# Redesigning a minibinder for bacterial ribonuclease P protein

An arginine reaches out from a helix of the bacterial ribonuclease P protein, beside an exposed strand edge. Our 64-residue minibinder lays its third strand along that edge and its second helix across the neighboring sheet. The structures and binding effects here are all computed, and none has been measured.

Target: MPDALQARLTLGRDKRLLKRGEFARIKTEGRRLVRGCLVVNWMVCPDSAVSRLGAITSKAIGNAIKRSRARRLMREVFRHHQHEFTQPIELVLIARRSINEKDFQQVERTFLKLMSEAGVLAAREE

Starting binder: EESSMYVIKFGGKEYVAESREELVDLVLSLIRSDKDGNIPEMEFENEEEAKEFMEAYFAALEEQ

Folding the sequences together gives this model.
Amino acid sequence: MPDALQARLTLGRDKRLLKRGEFARIKTEGRRLVRGCLVVNWMVCPDSAVSRLGAITSKAIGNAIKRSRARRLMREVFRHHQHEFTQPIELVLIARRSINEKDFQQVERTFLKLMSEAGVLAAREE
Amino acid sequence: EESSMYVIKFGGKEYVAESREELVDLVLSLIRSDKDGNIPEMEFENEEEAKEFMEAYFAALEEQ
């Protein structure tokens, strides 16, 4: 395996490149994930009694029927899994236009993959 | 006519905010007082505005 890439990562160049703009971008994107039909941002809220969701659509999704459907899908997926997080979280979902081509199970699979990648699900709930 | 209107659906009711900052504060207030697990639902003109709200919301949440 080539160690040249790892050597470059440890030479401090990455630390300097992570100063202002890059560090801020990485920190913000560390809470934001995009996968398929969803954009998600989250924060662990240990003092909260329950996990919470904010469901967001935009007019880019389509007409009012499509936007209402997208919000319903996000609400339903959250309700099915809201008690499966390791700690209470504050979660916001934005539906993307491609959600119009997904059924509930496809949106649910995307959601669970995102939450697993965020590290907020128990291991057995992958 | 520079003011924007934002509508939040929450707990079967609609609420109105006149700026992004007011919208963030309103959402935080609604969820903090809610014991029923209601889900705020919001709609924006485009995905970019939705992401801007998301960023502002979590920035405010971190400051609490």

Each candidate is compared with the template, the best design so far. Mutated residues are the binder's, and the partners they contact are the target's.

## Candidate 1: E41W, F44N, K51Y, E62I

What happens when Glu41 (salt bridges to Arg71 and Arg75), Phe44 (against Ile56), Lys51 (grazing Ile94) and Glu62 (paired with Arg31) all change?

Prediction: Computed binding goes down sharply. No reliable complex emerges, and no single mutation can be blamed.

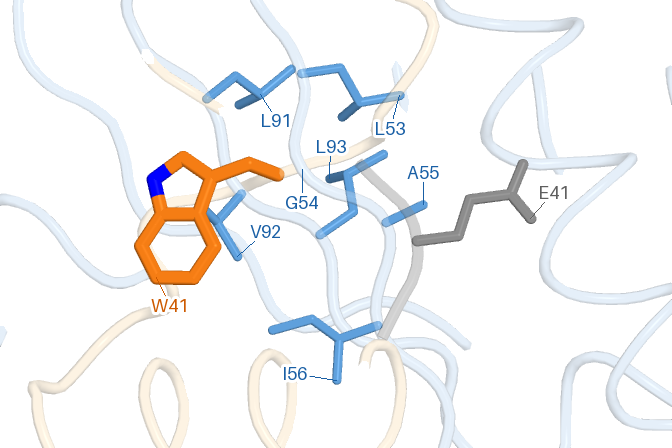
E41W overlaid on the template's pose near Leu53 to Ile56, with the old side chain gray, the new one orange and target residues blue. Here and below, any dashes link polar atoms that lie close in one sampled model; a bond that most other predictions lack is treated as absent in the text.

## Candidate 2: E41D, E45D, A50P, E62R

Glu41 pairs with Arg71 and Arg75, Glu45 with Lys59 and Glu62 with Arg31, while Ala50 touches Ile94. How do these replacements fare?

Prediction: This is expected to be a much weaker binder. Asp41 keeps the Arg75 salt bridge but loses the one to Arg71, and proline may distort the second helix.

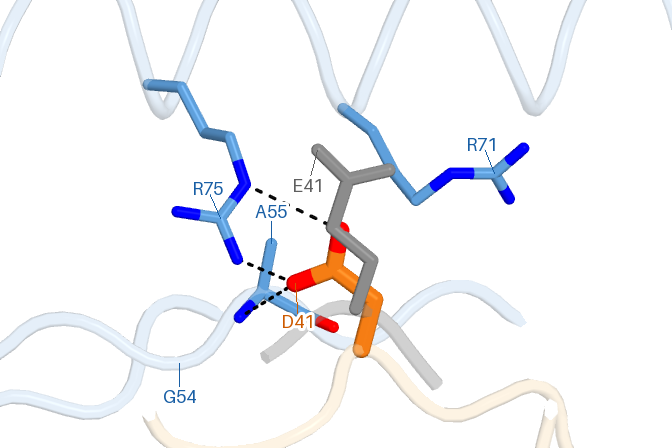
E41D with target Ala55, Arg71 and Arg75.

## Candidate 3: M42W, E43W, F58H, L61Y

Met42 touches Ile56, Glu43 pairs with Arg67 and Arg71, and Phe58 and Leu61 cover Met43 and Glu90. Do new rings suit these sites?

Prediction: The set is predicted to diminish binding greatly. Its placement is uncertain, leaving the cause unresolved.

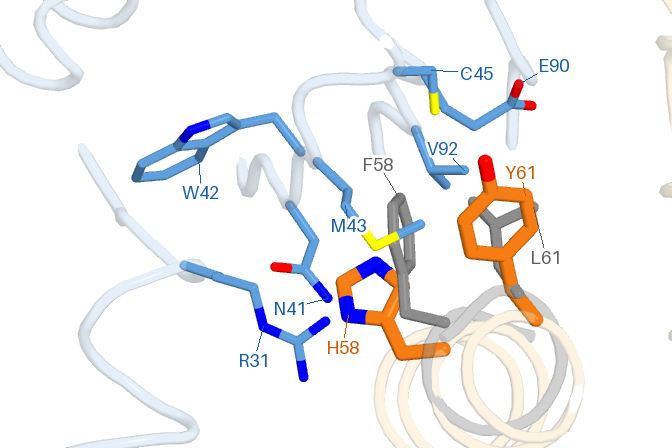
F58H and L61Y overlaid on the template's pose near target Met43, Glu90 and Val92.

## Candidate 4: E41K

What does reversing the charge of Glu41, the strand residue paired with Arg71 and Arg75, do?

Prediction: The candidate is predicted to bind far more weakly. Lys41 still touches Arg71, but the salt bridges vanish and the binder shifts. This arginine cluster apparently wants an acid.

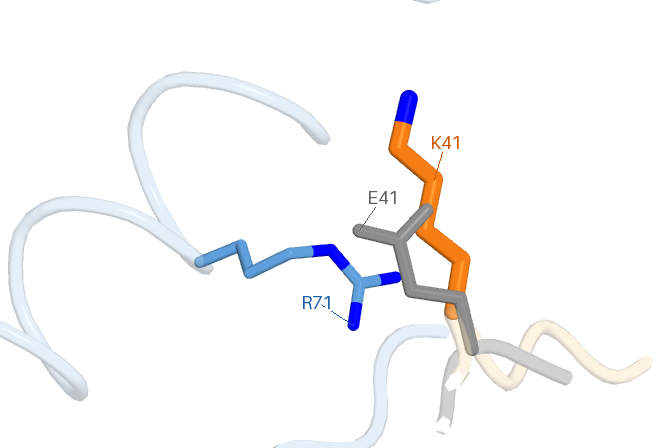
E41K beside target Arg71, with the old binder overlaid on the new pose.

## Candidate 5: M42I

Met42 touches Ile56 and makes backbone hydrogen bonds with Ala55 and Thr57. What about isoleucine?

Prediction: Computed binding is essentially unchanged, and the template stays. Ile42 loses the Ile56 contact but keeps the backbone bonds, which probably matter more.

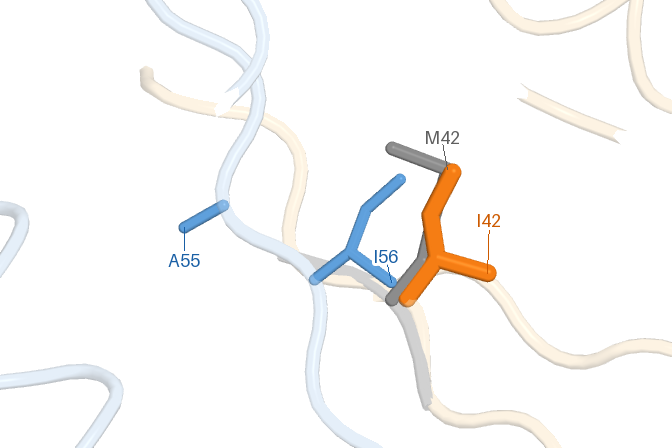
M42I beside target Ala55 and Ile56.

## Candidate 6: P40K, F44M, E47D, F53K

Pro40 rests on Gly54, Phe44 and Phe53 flank Ile56, and Glu47 pairs with Arg96. What follows from replacing them?

Prediction: Together they are predicted to weaken binding. In a different pose, Lys40 bonds to the Leu53 and Ala55 backbone and Met44 still touches Ile56, but Asp47 and Lys53 have no lasting partners. Thinner cover over Ile56 may contribute.

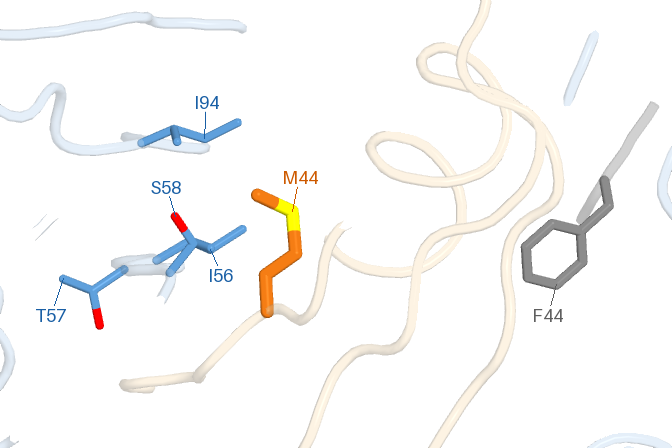
F44M near target Ile56 and Ser58, with the old binder overlaid on the new pose.

## Candidate 7: E45K

How much does the salt bridge from loop residue Glu45 to Lys59 matter?

Prediction: Computed binding holds about level, so the template stays. Lys45 only brushes the target. A loop side chain can presumably turn toward water, making this pair dispensable.

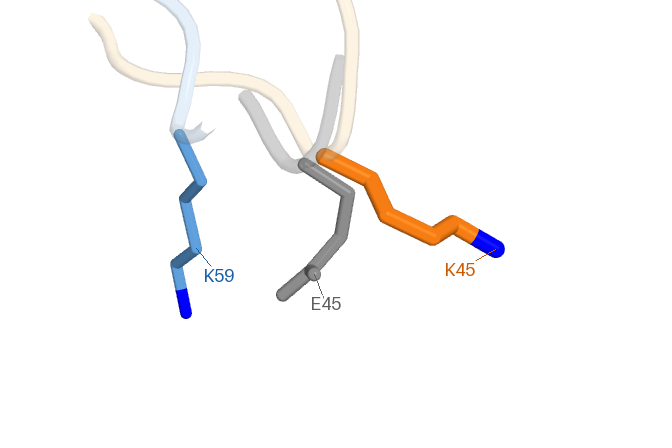
E45K beside target Lys59.

## Candidate 8: L61K

Leu61, late in the second helix, leans on Met43 and Glu90. How does lysine compare?

Prediction: L61K is predicted to boost binding and joins the template. Lys61 keeps that packing and adds a salt bridge to Glu90, probably because its long hydrocarbon stem can stand in for leucine while its tip reaches the acid. Binder Asp34 and Asn38 also engage Arg52.

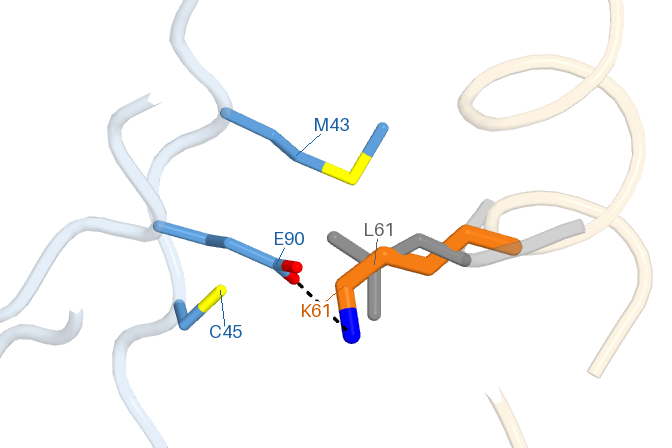
L61K with target Met43, Cys45 and Glu90.

## Candidate 9: E41M, M42F, E47R, E62K

Glu41 pairs with Arg71 and Arg75, Glu47 with Arg96 and Glu62 with Arg31, while Met42 touches Ile56. What if all four change?

Prediction: Computed binding drops steeply, with no dependable pose. Stripping acids from an arginine-rich interface is a plausible cause.

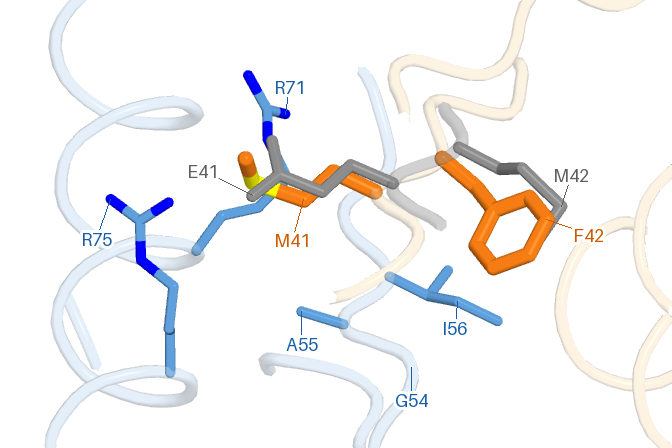
M42F and E41M near target Ile56, Arg71 and Arg75.

## Candidate 10: I31N

Ile31, in the first helix, lies against Arg52. Does a polar side chain suit the spot?

Prediction: I31N is expected to be a weaker binder. Asn31 still touches Arg52 and adds a hydrogen bond to Glu90, but binder Asn38 loses its bond to Arg52. Nonpolar packing against the arginine may be worth more than the new bond.

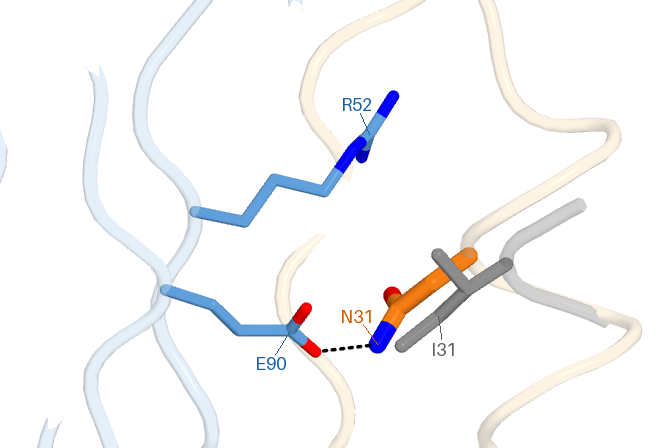
I31N with target Arg52 and Glu90.

## Candidate 11: I31T, E45D, N46S, E55D

Ile31 meets Arg52, Glu45 pairs with Lys59, Asn46 skims Ser58 and Glu55 touches Thr28. What do smaller side chains do?

Prediction: The combination is predicted to bind more weakly. Asp45 keeps Lys59, Asp55 pairs with Arg32 and Thr31 makes a backbone bond with Arg52, yet binder Asp34 and Asn38 release Arg52. Polarity at position 31 is again a suspect.

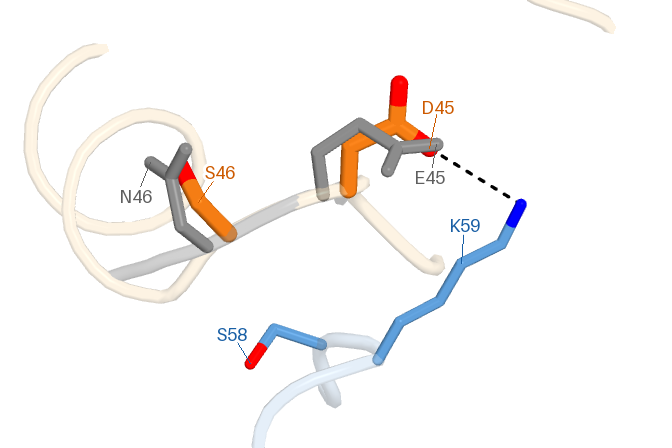
E45D and N46S near target Ser58 and Lys59.

## Candidate 12: E45D

What if only Glu45, the partner of Lys59, is shortened?

Prediction: Computed binding barely moves, and the template keeps Glu45. Asp45 preserves the salt bridge, another sign of a tolerant position.

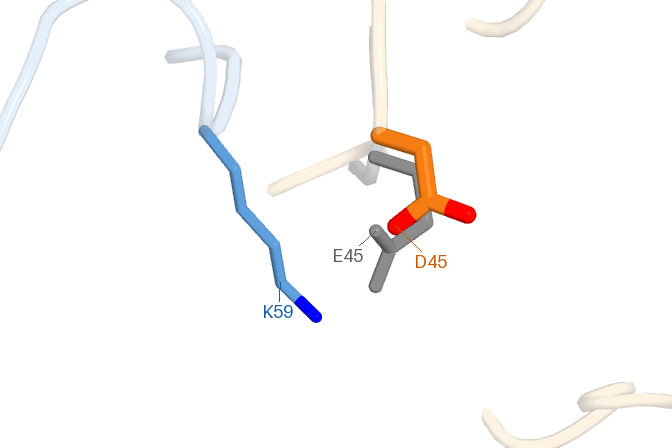
E45D beside target Lys59.

## Candidate 13: M42V, M54I, E55N, Y57H

Met42 and Met54 touch Ile56, Glu55 touches Thr28, and Tyr57 hydrogen-bonds to Glu90. How does this set compare?

Prediction: It is predicted to weaken binding substantially. The binder shifts and Val42 loses Ile56, although Ile54 still packs on the sheet, Asn55 bonds to Arg32 and His57 holds Glu90. These contacts do not explain so large a drop.

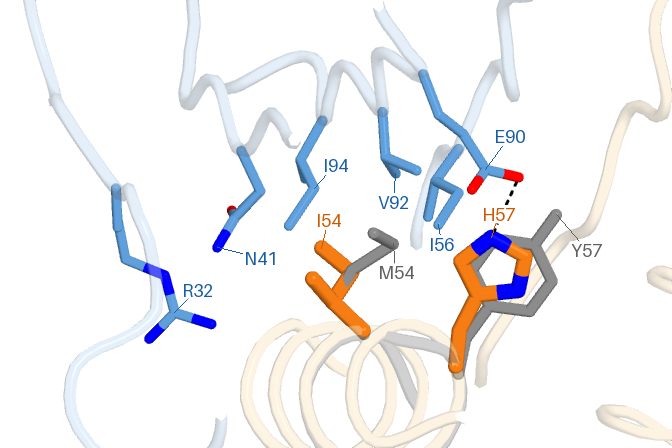
M54I and Y57H near target Ile56, Glu90 and Val92, with the old binder overlaid on the new pose.

## Candidate 14: D34W, F44V, E47D, M54V

Asp34 pairs with Arg52 and Glu47 with Arg96, while Phe44 and Met54 meet Ile56. What happens when they change together?

Prediction: A far weaker binder is expected, with no trustworthy docking arrangement. The valines may leave Ile56 poorly covered, though the effects cannot be separated.

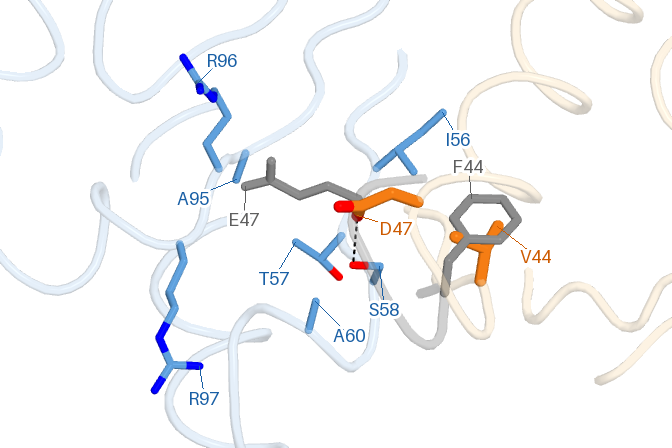
F44V and E47D near target Ile56 and Arg96.

## Candidate 15: E43K

Glu43, on the paired strand, bonds to Thr57 and forms salt bridges with Arg67 and Arg71. What does lysine do here?

Prediction: Computed binding goes down. Lys43 loses those bonds and puts positive charge beside Arg67, so repulsion likely adds to the cost.

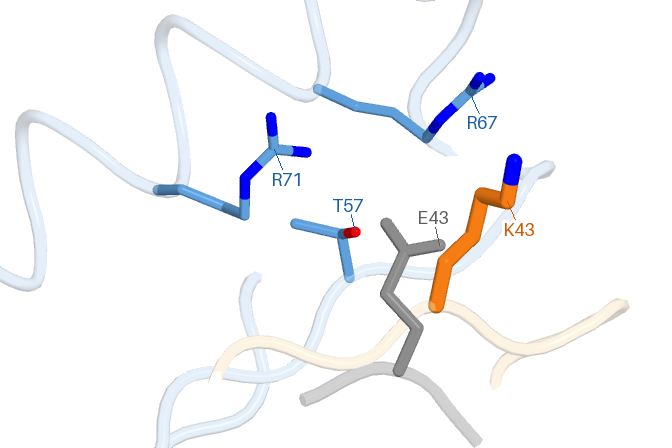
E43K with target Thr57, Arg67 and Arg71.

## Candidate 16: M42I, E43D, M54Q, E62R

Met42 touches Ile56, Glu43 pairs with Arg67 and Arg71, Met54 covers Asn41, Ile56 and Val92, and Glu62 pairs with Arg31. How do these mutations combine?

Prediction: The candidate is predicted to bind more tightly, and all four enter the template. Ile42 keeps the strand pairing. Asp43 gives up Arg71 but holds Arg67 and Thr57 and adds a bond to the Ser58 backbone. Gln54 packs on the sheet while bonding to the Val92 backbone, and Arg62 rests on Glu29 and Met43. The new hydrogen bonds may help, but no mutation can claim the gain alone.

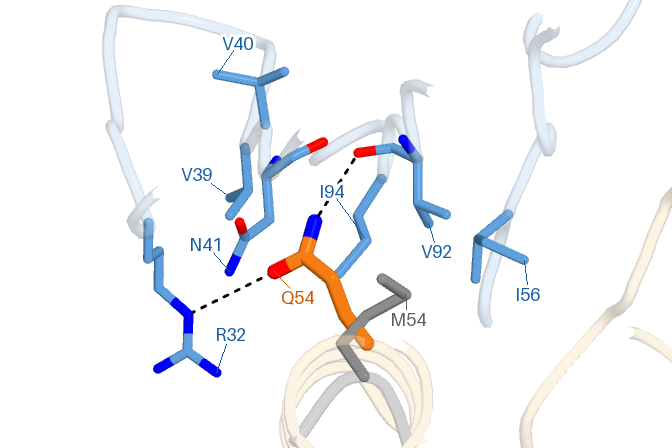
M54Q among target Asn41, Val92 and Ile94.

## Candidate 17: F44N

Phe44 ends the paired strand, touching Ile56 and making backbone bonds with Thr57 and Lys59. Can asparagine take its place?

Prediction: F44N is predicted to diminish binding severely, and no credible pose remains. Asparagine offers the same backbone groups, so the ring probably matters, either for covering Ile56 or for supporting the binder's fold.

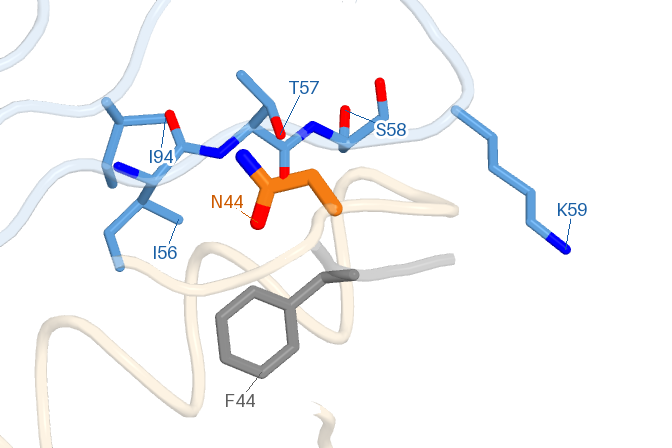
F44N overlaid on the template's pose near target Ile56, Thr57 and Lys59.

## What this target wants

The best design is candidate 16, carrying M42I, E43D, M54Q, L61K and E62R. It is predicted to bind far more tightly than the starting binder, with a confidently modelled interface.

Final binder: EESSMYVIKFGGKEYVAESREELVDLVLSLIRSDKDGNIPEIDFENEEEAKEFQEAYFAAKREQ

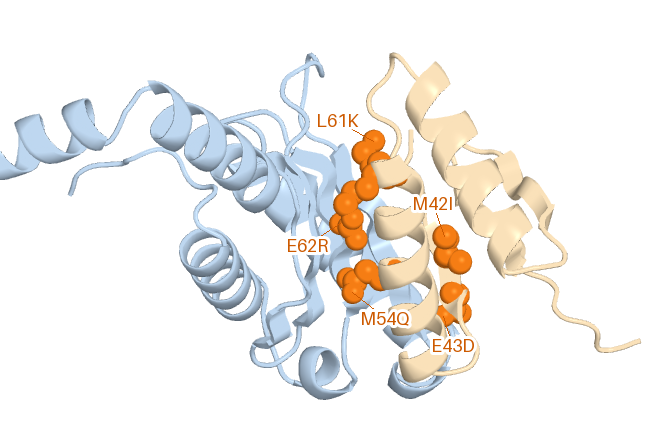
The final complex, with the target pale blue, the binder pale orange and mutated side chains as orange spheres.

The predictions favor a binder strand paired with target Ala55 to Lys59, with acids facing the arginines: glutamate at 41 for Arg71 and Arg75, and aspartate or glutamate at 43 for Arg67. Methionine or isoleucine serves at 42. Phenylalanine is favored at 44, over Ile56, and isoleucine at 31, against Arg52.

On the second helix, lysine at 61 suits target Glu90, and glutamine at 54 is compatible with the sheet around Val92. Binder Phe53, Tyr57 and Phe58 also line the interface, though none is tested alone. Position 45 accepts either charge.

The models argue against positive charge at 41 or 43, a small polar residue at 44, and polar replacements at 31.